The target is Multi PDZ domain protein 1-like protein, from Psoroptidia.

Target sequence: MMVVMMMMMMMILEQNSTKIIELYKGPNGFGFSIVGGYESMHGNLPICVSKIIPNGSASIDGRLQKGDILLTVNGIDLNGLTHDEVVDILKNIDGECQLLILNGR

Starting minibinder: SNYPKMTERDAAYALINHVAKSFMYAYARAMGLKDPKEYAKRVERIVKEAKRKGLSPRETVEEFFKFVETLQ

All structures and binding outcomes here are computed predictions, not measurements.

The first design makes the binder changes T7->M + I16->F + V19->A + E44->L. T7 grazes target I20, I16 and V19 rest on L13 and M9 of the target's helix, and E44 lies near the like-charged target D77. For this variant, predicted affinity declines sharply, and the starting design remains the current lead. No reliable complex emerges; enlarging one helix contact while shrinking another may spoil the fit.

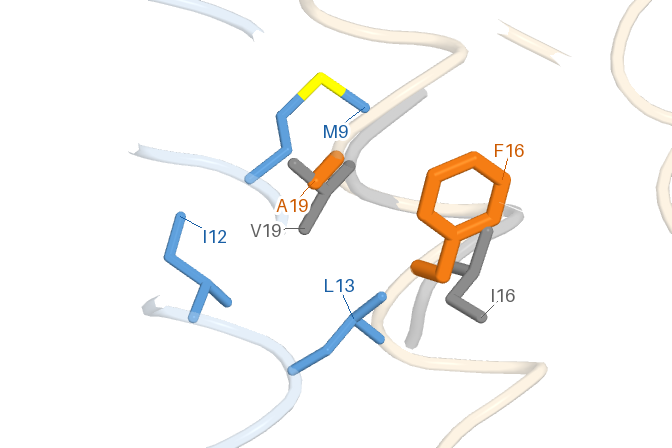
I16->F and V19->A beside target M9, I12 and L13, with old side chains gray, new ones orange and target residues blue. Only one of the repeated predictions is pictured each time, with dashes for its possible hydrogen bonds; some don't hold up in repeat predictions, and the text doesn't count them.

In N17->L + Y25->R, binder N17 brushes target D77, while Y25 lies against target loop residues Y38, N44 and G80. With these changes introduced, predicted affinity falls. L17 settles against D77 and R25 hydrogen-bonds to target N79, which probably does not repay the loss of the ring's broad contact.

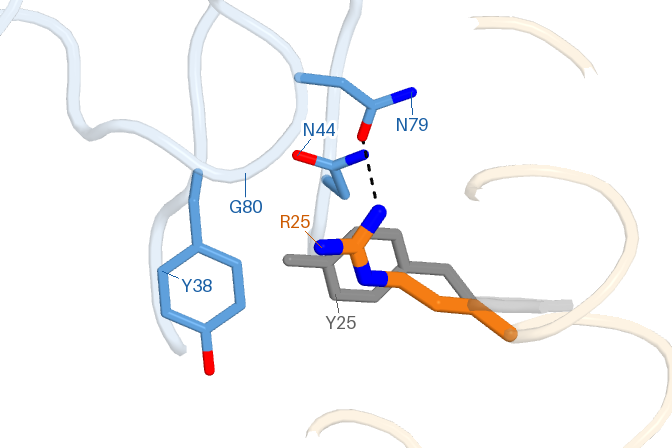
Y25->R with target Y38, N44, N79 and G80.

Next is A12->K + N17->L + S22->N + F23->M, all in the binder's first helix. A12 and N17 skim target L13 and D77, S22 hydrogen-bonds to target N79, and F23 meets target M5. The modelled binding is stronger, and this becomes the current lead. N22 and M23 keep those partners, L17 again leans on D77, and binder H18 shifts its side-chain hydrogen bond from D77 to N79. No change is isolated, but leucine's success in this company makes Y25->R the likelier cause of the previous decline.

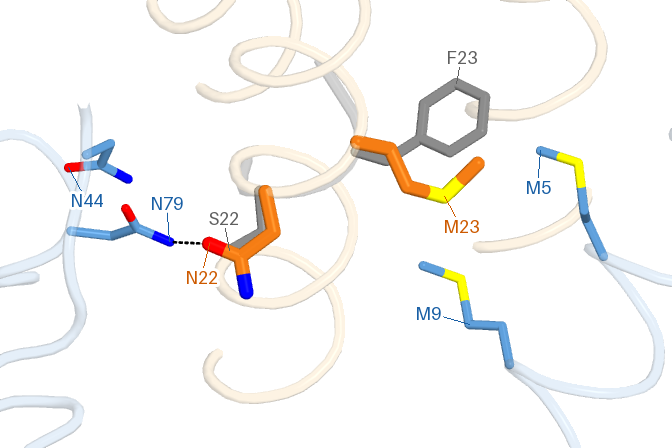
F23->M and S22->N with target M5, M9, N44 and N79.

Y3->H + A11->F + V61->G alters binder residues touching target N74, L100 and the M6/M9/M10 patch, respectively. The combination strongly disfavors predicted binding and yields no dependable pose. Phenylalanine may crowd the target's strand, while glycine removes a nonpolar contact and tends to loosen a helix.

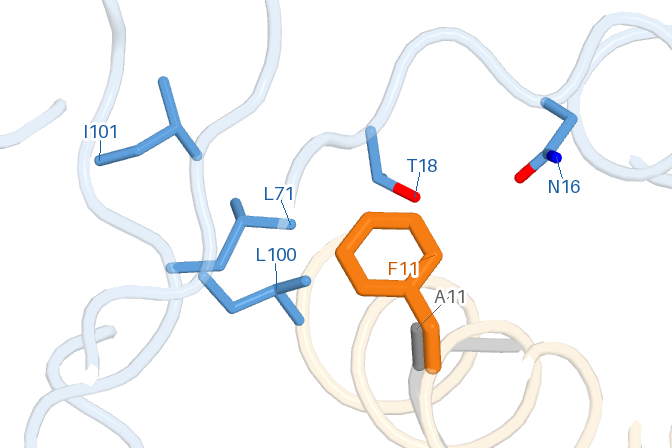
A11->F laid onto the earlier design's pose, near target T18, L71 and L100.

Y39->H + R42->E involves residues of the binder's second helix that have no lasting contact with the target. The calculation suggests better binding, and both changes join the current lead. Neither new residue reaches the target, but binder K12 now hydrogen-bonds to the target L13 backbone, V19 meets target I12 in place of L15, and M23 reaches target M9. The benefit is presumably indirect.

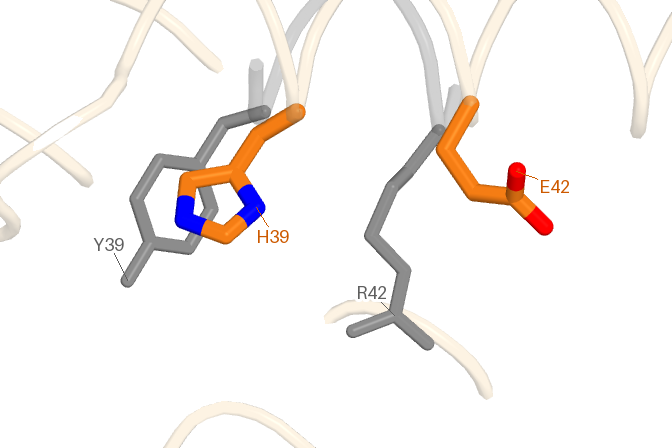
Y39->H and R42->E, with no target residue close enough to draw.

The next design is M6->H + K21->H + R29->S + K37->W. Binder M6 covers target I20 and L100, and K21 forms a salt bridge with target D77 and a hydrogen bond to the N79 backbone. R29 grazes target G43, and K37 rests on target Y38. Predicted affinity declines steeply. H6 leaves I20, H21 loses both polar links, and S29 loses touch, although W37 spreads onto target N44 and G80. Losing lysine's reach and charge beside D77 is a plausible part of the cost.

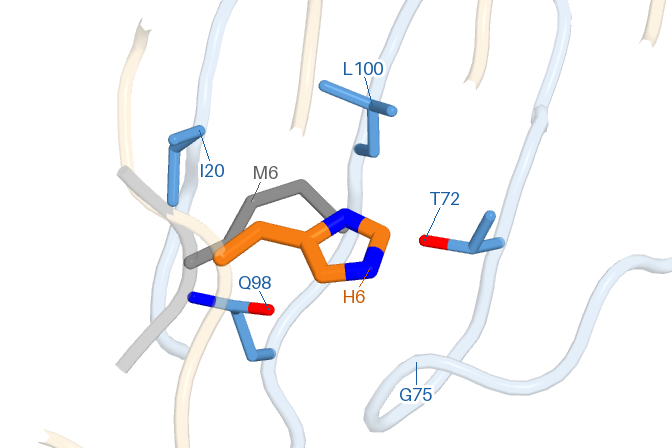
M6->H with target I20, T72, G75, Q98 and L100.

R58->V + F64->M replaces residues of the binder's third helix that lie against target M10 and M9. With this pair introduced, computed affinity drops. M64 still meets M9, but V58 scarcely reaches M10. The methionines may be better covered by arginine's long stem and phenylalanine's flat ring.

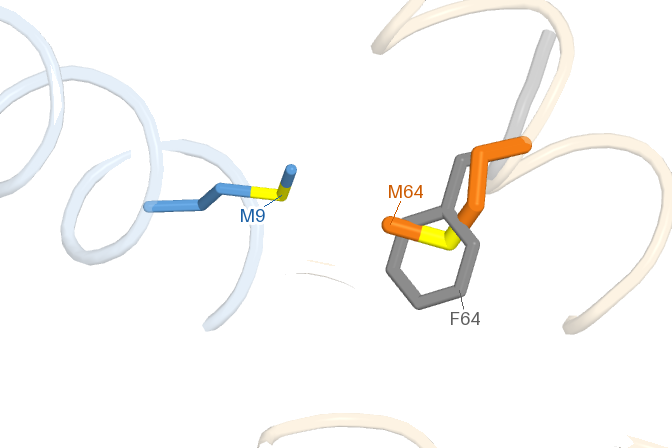
F64->M beside target M9.

In K5->N + A14->Y + F65->W, binder K5 brushes target Q98, A14 skims target T72 and L100, and F65 spans target M2, M5, M6 and M9. Modelled binding is about as strong as in the current lead, which stays. Y14 gains contact with T72, G75 and L100 and hydrogen-bonds to the G75 backbone. However, W65 loses M9, and binder M6 loses its backbone hydrogen bond to Q98, so gains and losses may cancel.

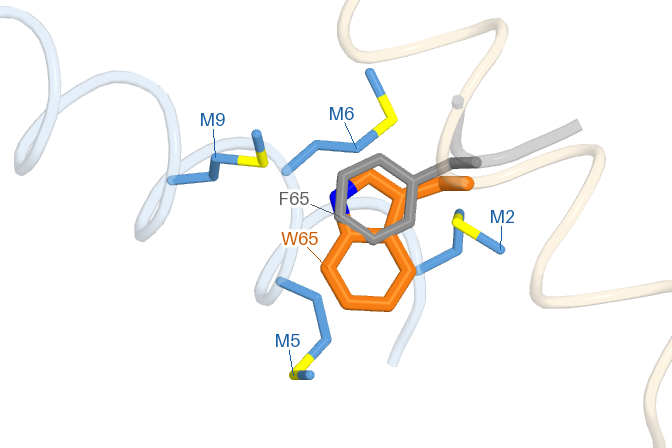
F65->W with target M2, M5, M6 and M9.

F65->Y + E69->D changes that same binder ring and a glutamate resting on target M2. The pair has an essentially neutral influence on predicted binding and is not kept. Y65 preserves the methionine contacts and adds a hydrogen bond to the target M5 backbone, while the shorter D69 loses M2. Position 65 appears to accommodate different aromatic rings.

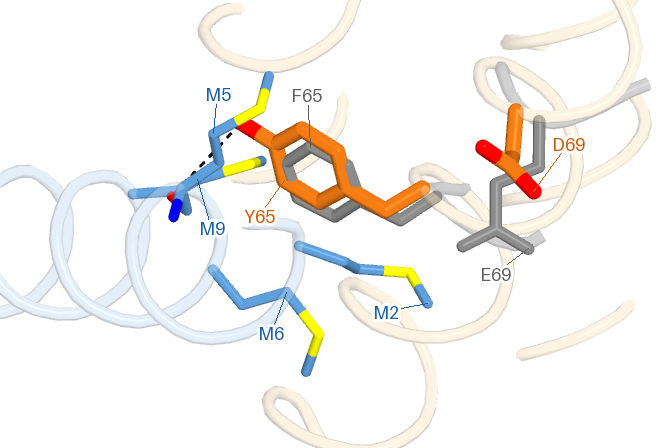
F65->Y and E69->D with target M2, M5, M6 and M9.

F64->Q + F65->T replaces both binder rings that meet target M9. The model suggests poorer binding. Q64 still touches M9, whereas T65 keeps only M2, M5 and M6. Since W65 also gives up M9 without a net penalty, the likelier problem is replacing broad nonpolar surfaces with smaller, polar ones.

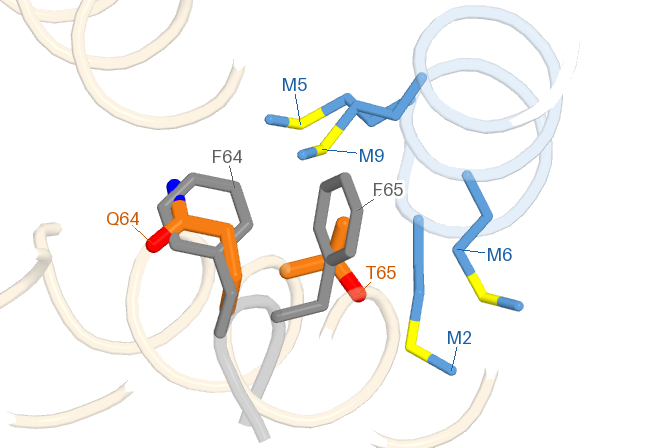
F65->T and F64->Q with target M2, M5, M6 and M9.

In A11->P + L17->I + E62->Y, the original binder residues contact target L100, D77 and M6, respectively. Predicted affinity declines greatly. Those contacts survive, but binder M6 loses target L100 and its backbone hydrogen bond to Q98. Proline, which lacks a backbone NH, may distort the first helix and displace the preceding loop.

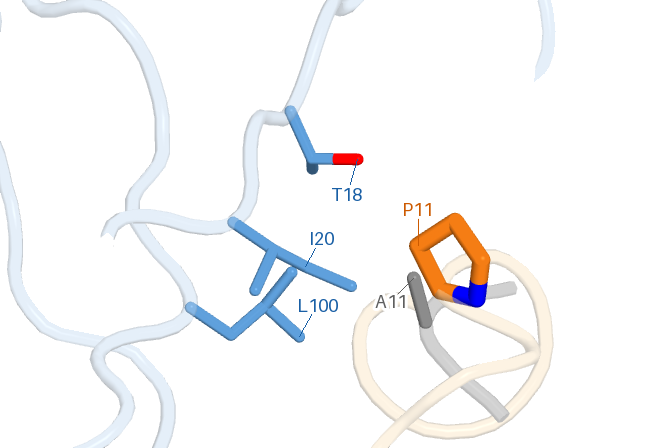
A11->P near target T18, I20 and L100.

E44->K + P57->R + V68->L comes next. Binder E44 sits near the negative target D77, P57 grazes target M10, and V68 touches target M2. With these changes, predicted affinity rises, and all three enter the current lead. R57 lies along target L13 and E14, L68 keeps M2, and binder Y27 now meets target M2 and M5. K44 makes no lasting contact. Wider coverage of the helix and relief of charge repulsion could both contribute.

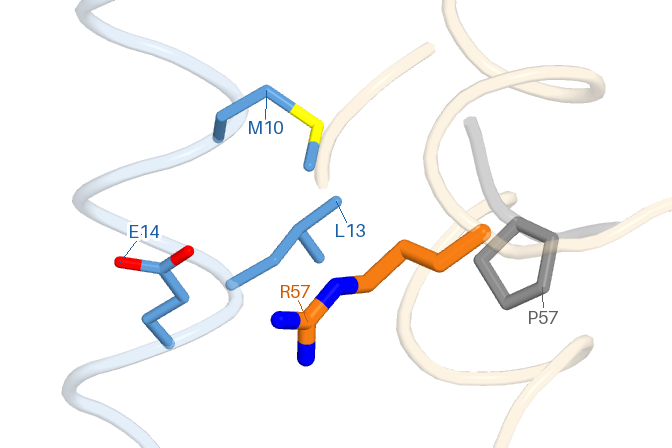
P57->R with target M10, L13 and E14.

In Y3->N + M6->Q + Y25->F + R57->G, binder Y3 touches target N74, M6 covers target I20, T72 and L100, Y25 meets target N44, and R57 flanks target L13 and E14. Modelled binding is weaker than in the current lead. F25 contacts target Y38, N44 and G80, but N3 and G57 lose touch, and Q6 holds only target Q98. Uncovering nonpolar surface on both strand and helix probably contributes.

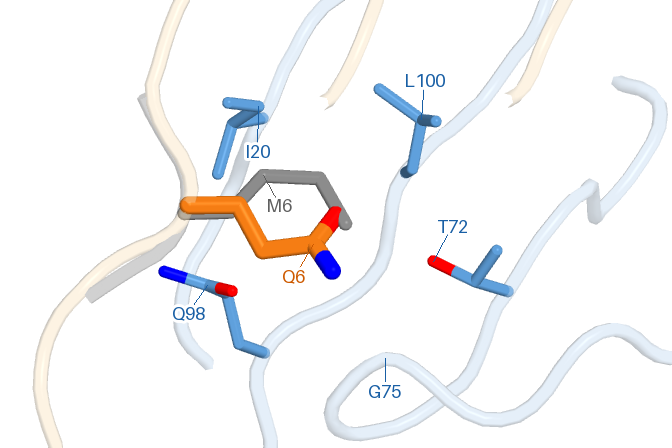
M6->Q with target I20, T72, G75, Q98 and L100.

A11->S + K37->Y + V61->L changes binder residues facing target L100, Y38 and the M9/M10 pair, respectively. The set disfavors predicted binding. Those contacts persist and L61 adds target M6 and L13, but binder Y27 loses target M5 and E69 loses target M2. Leucine may wedge the helices apart, or serine may suit the nonpolar L100 poorly.

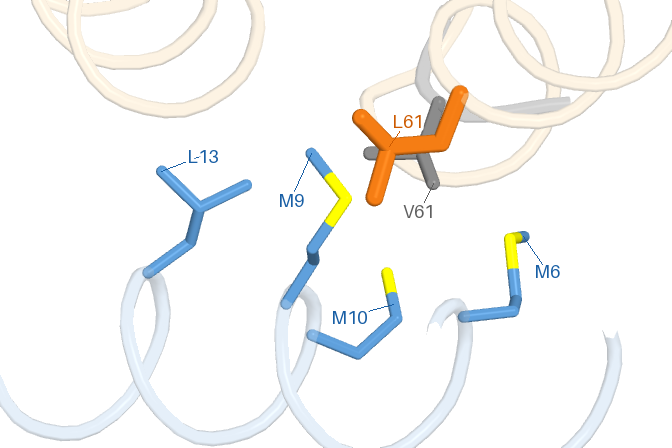
V61->L with target M6, M9, M10 and L13.

In Y27->F + R58->I + E69->Q, every replaced binder residue faces the target's helix: Y27 at M2 and M5, R58 at M10, and E69 at M2. The calculation suggests far poorer binding, with no trustworthy complex. The cause is unresolved, though this is again a design with a shorter, branched residue at 58.

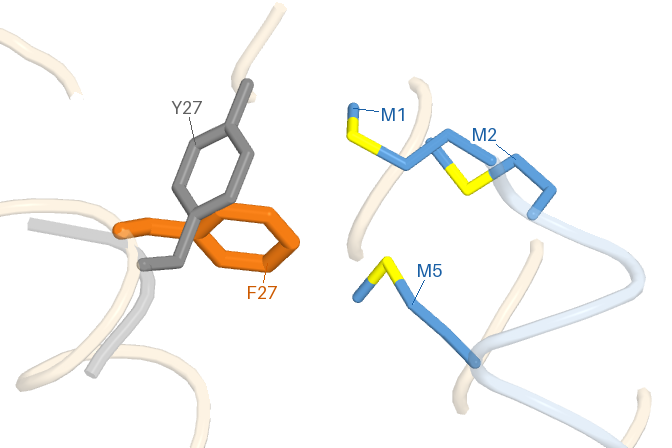
Y27->F near target M1, M2 and M5.

Next is L15->D + V19->I + M23->I. Binder L15 contacts target L13, T18 and L102, V19 meets target M9, I12 and L13, and M23 spans target M5 and M9. Predicted affinity holds roughly steady, and the current lead stays. D15 leaves L102 but hydrogen-bonds to target N16, I19 keeps valine's partners, and I23 loses M5. The new polar link may offset the lost nonpolar contact.

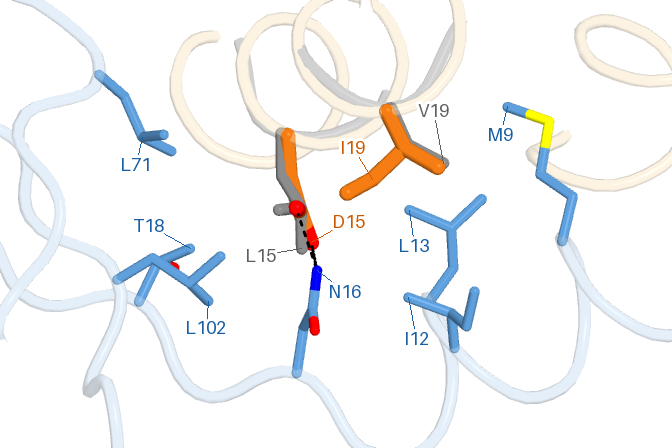
L15->D and V19->I with target M9, I12, L13, N16, T18 and L102.

In A11->S + A20->Q + Y27->F, binder A11 rests on target L100, A20 grazes target M9, and Y27 covers target M2 and M5. With these introduced, computed affinity falls sharply, and no pose is credible. Glutamine may not fit at 20, but A11->S and Y27->F have each appeared in another weakened design, so the blame cannot be assigned.

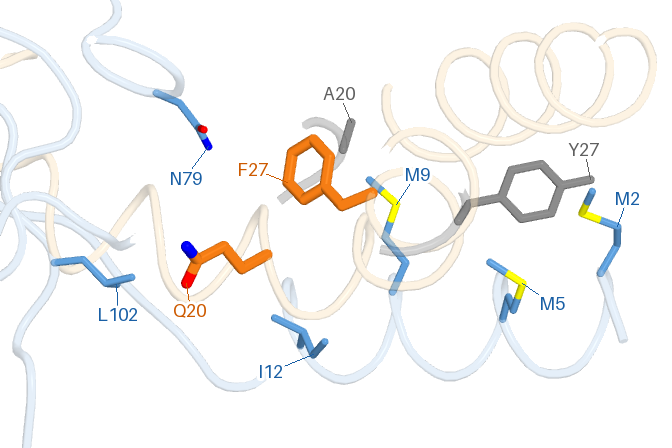
Y27->F and A20->Q laid onto the earlier design's pose, near target M2, M5, M9 and I12.

Y3->L + K5->D + F64->G + E69->D alters binder contacts with target N74 (Y3), E22 and Q98 (K5, faintly), M9 (F64) and M2 (E69). Modelled binding is much weaker than in the current lead, with no settled placement. Glycine removes a ring from M9, and aspartate at 5 may repel E22. E69->D, tolerated earlier, is less suspect.

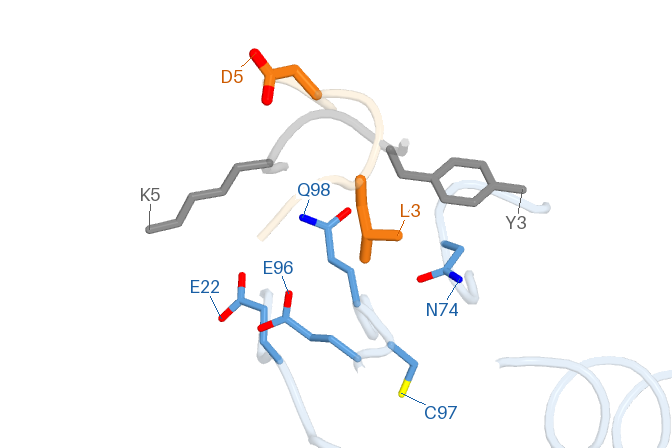
Y3->L and K5->D near target E22, N74 and Q98.

In Y3->F + K21->F + F64->W + F65->Y, binder Y3 touches target N74, K21 links to target D77 and N79, and both phenylalanines meet the target's methionines. The combination heavily disfavors predicted binding, and the complex cannot be placed reliably. F65->Y was tolerated before, so suspicion falls more on the others, particularly F21, which cannot form a salt bridge.

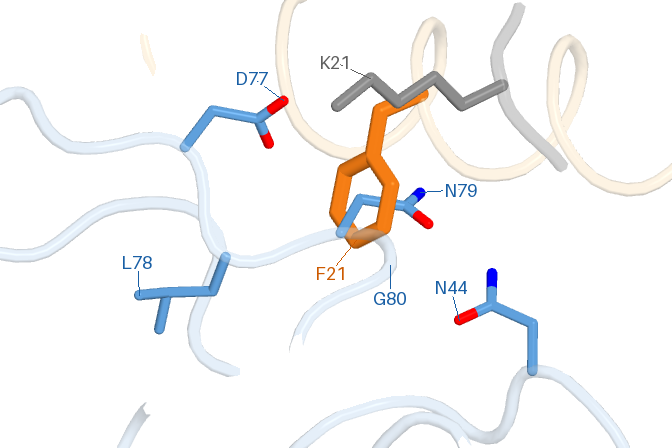
K21->F laid onto the earlier design's pose, near target N44, D77, N79 and G80.

The best design overall carries A12->K + N17->L + S22->N + F23->M + Y39->H + R42->E + E44->K + P57->R + V68->L. It is predicted to bind far better than the start, with a confidently modelled interface.

Final minibinder: SNYPKMTERDAKYALILHVAKNMMYAYARAMGLKDPKEHAKEVKRIVKEAKRKGLSRRETVEEFFKFLETLQ

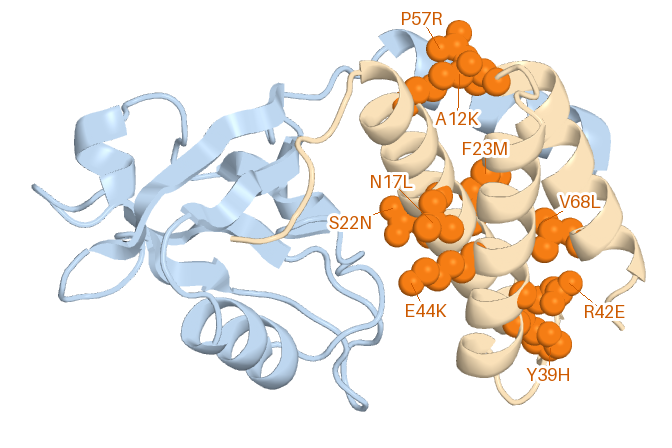
The final complex, target pale blue and binder pale orange, with side chains that differ from the start as orange spheres.

The predictions favor broad coverage of the target's methionine-rich helix, although grouped changes make each positional preference an inference. The binder does best with phenylalanine at 64, an aromatic ring at 65, valine at 61, tyrosine at 27, and nonpolar residues at 16, 19, 23 and 68. Long arginines at 57 and 58 extend the coverage over target M10, L13 and E14.

On the target's strands, the favored arrangement is binder M6 over I20 and L100, with its backbone bonded to Q98, and a small alanine at 11. Along the target's loops, it is binder K21 paired with D77, L17 alongside, H18 and N22 hydrogen-bonded to N79, and a ring at 25 against N44.

The predictions argue against removing the positive charge at binder position 21, keeping an acid at 44 near target D77, shortening the side chains at 57 and 58, and putting glycine or proline at helical contact positions. Extra contacts alone do not ensure better predicted binding, since a larger side chain often arrives with losses elsewhere in the interface.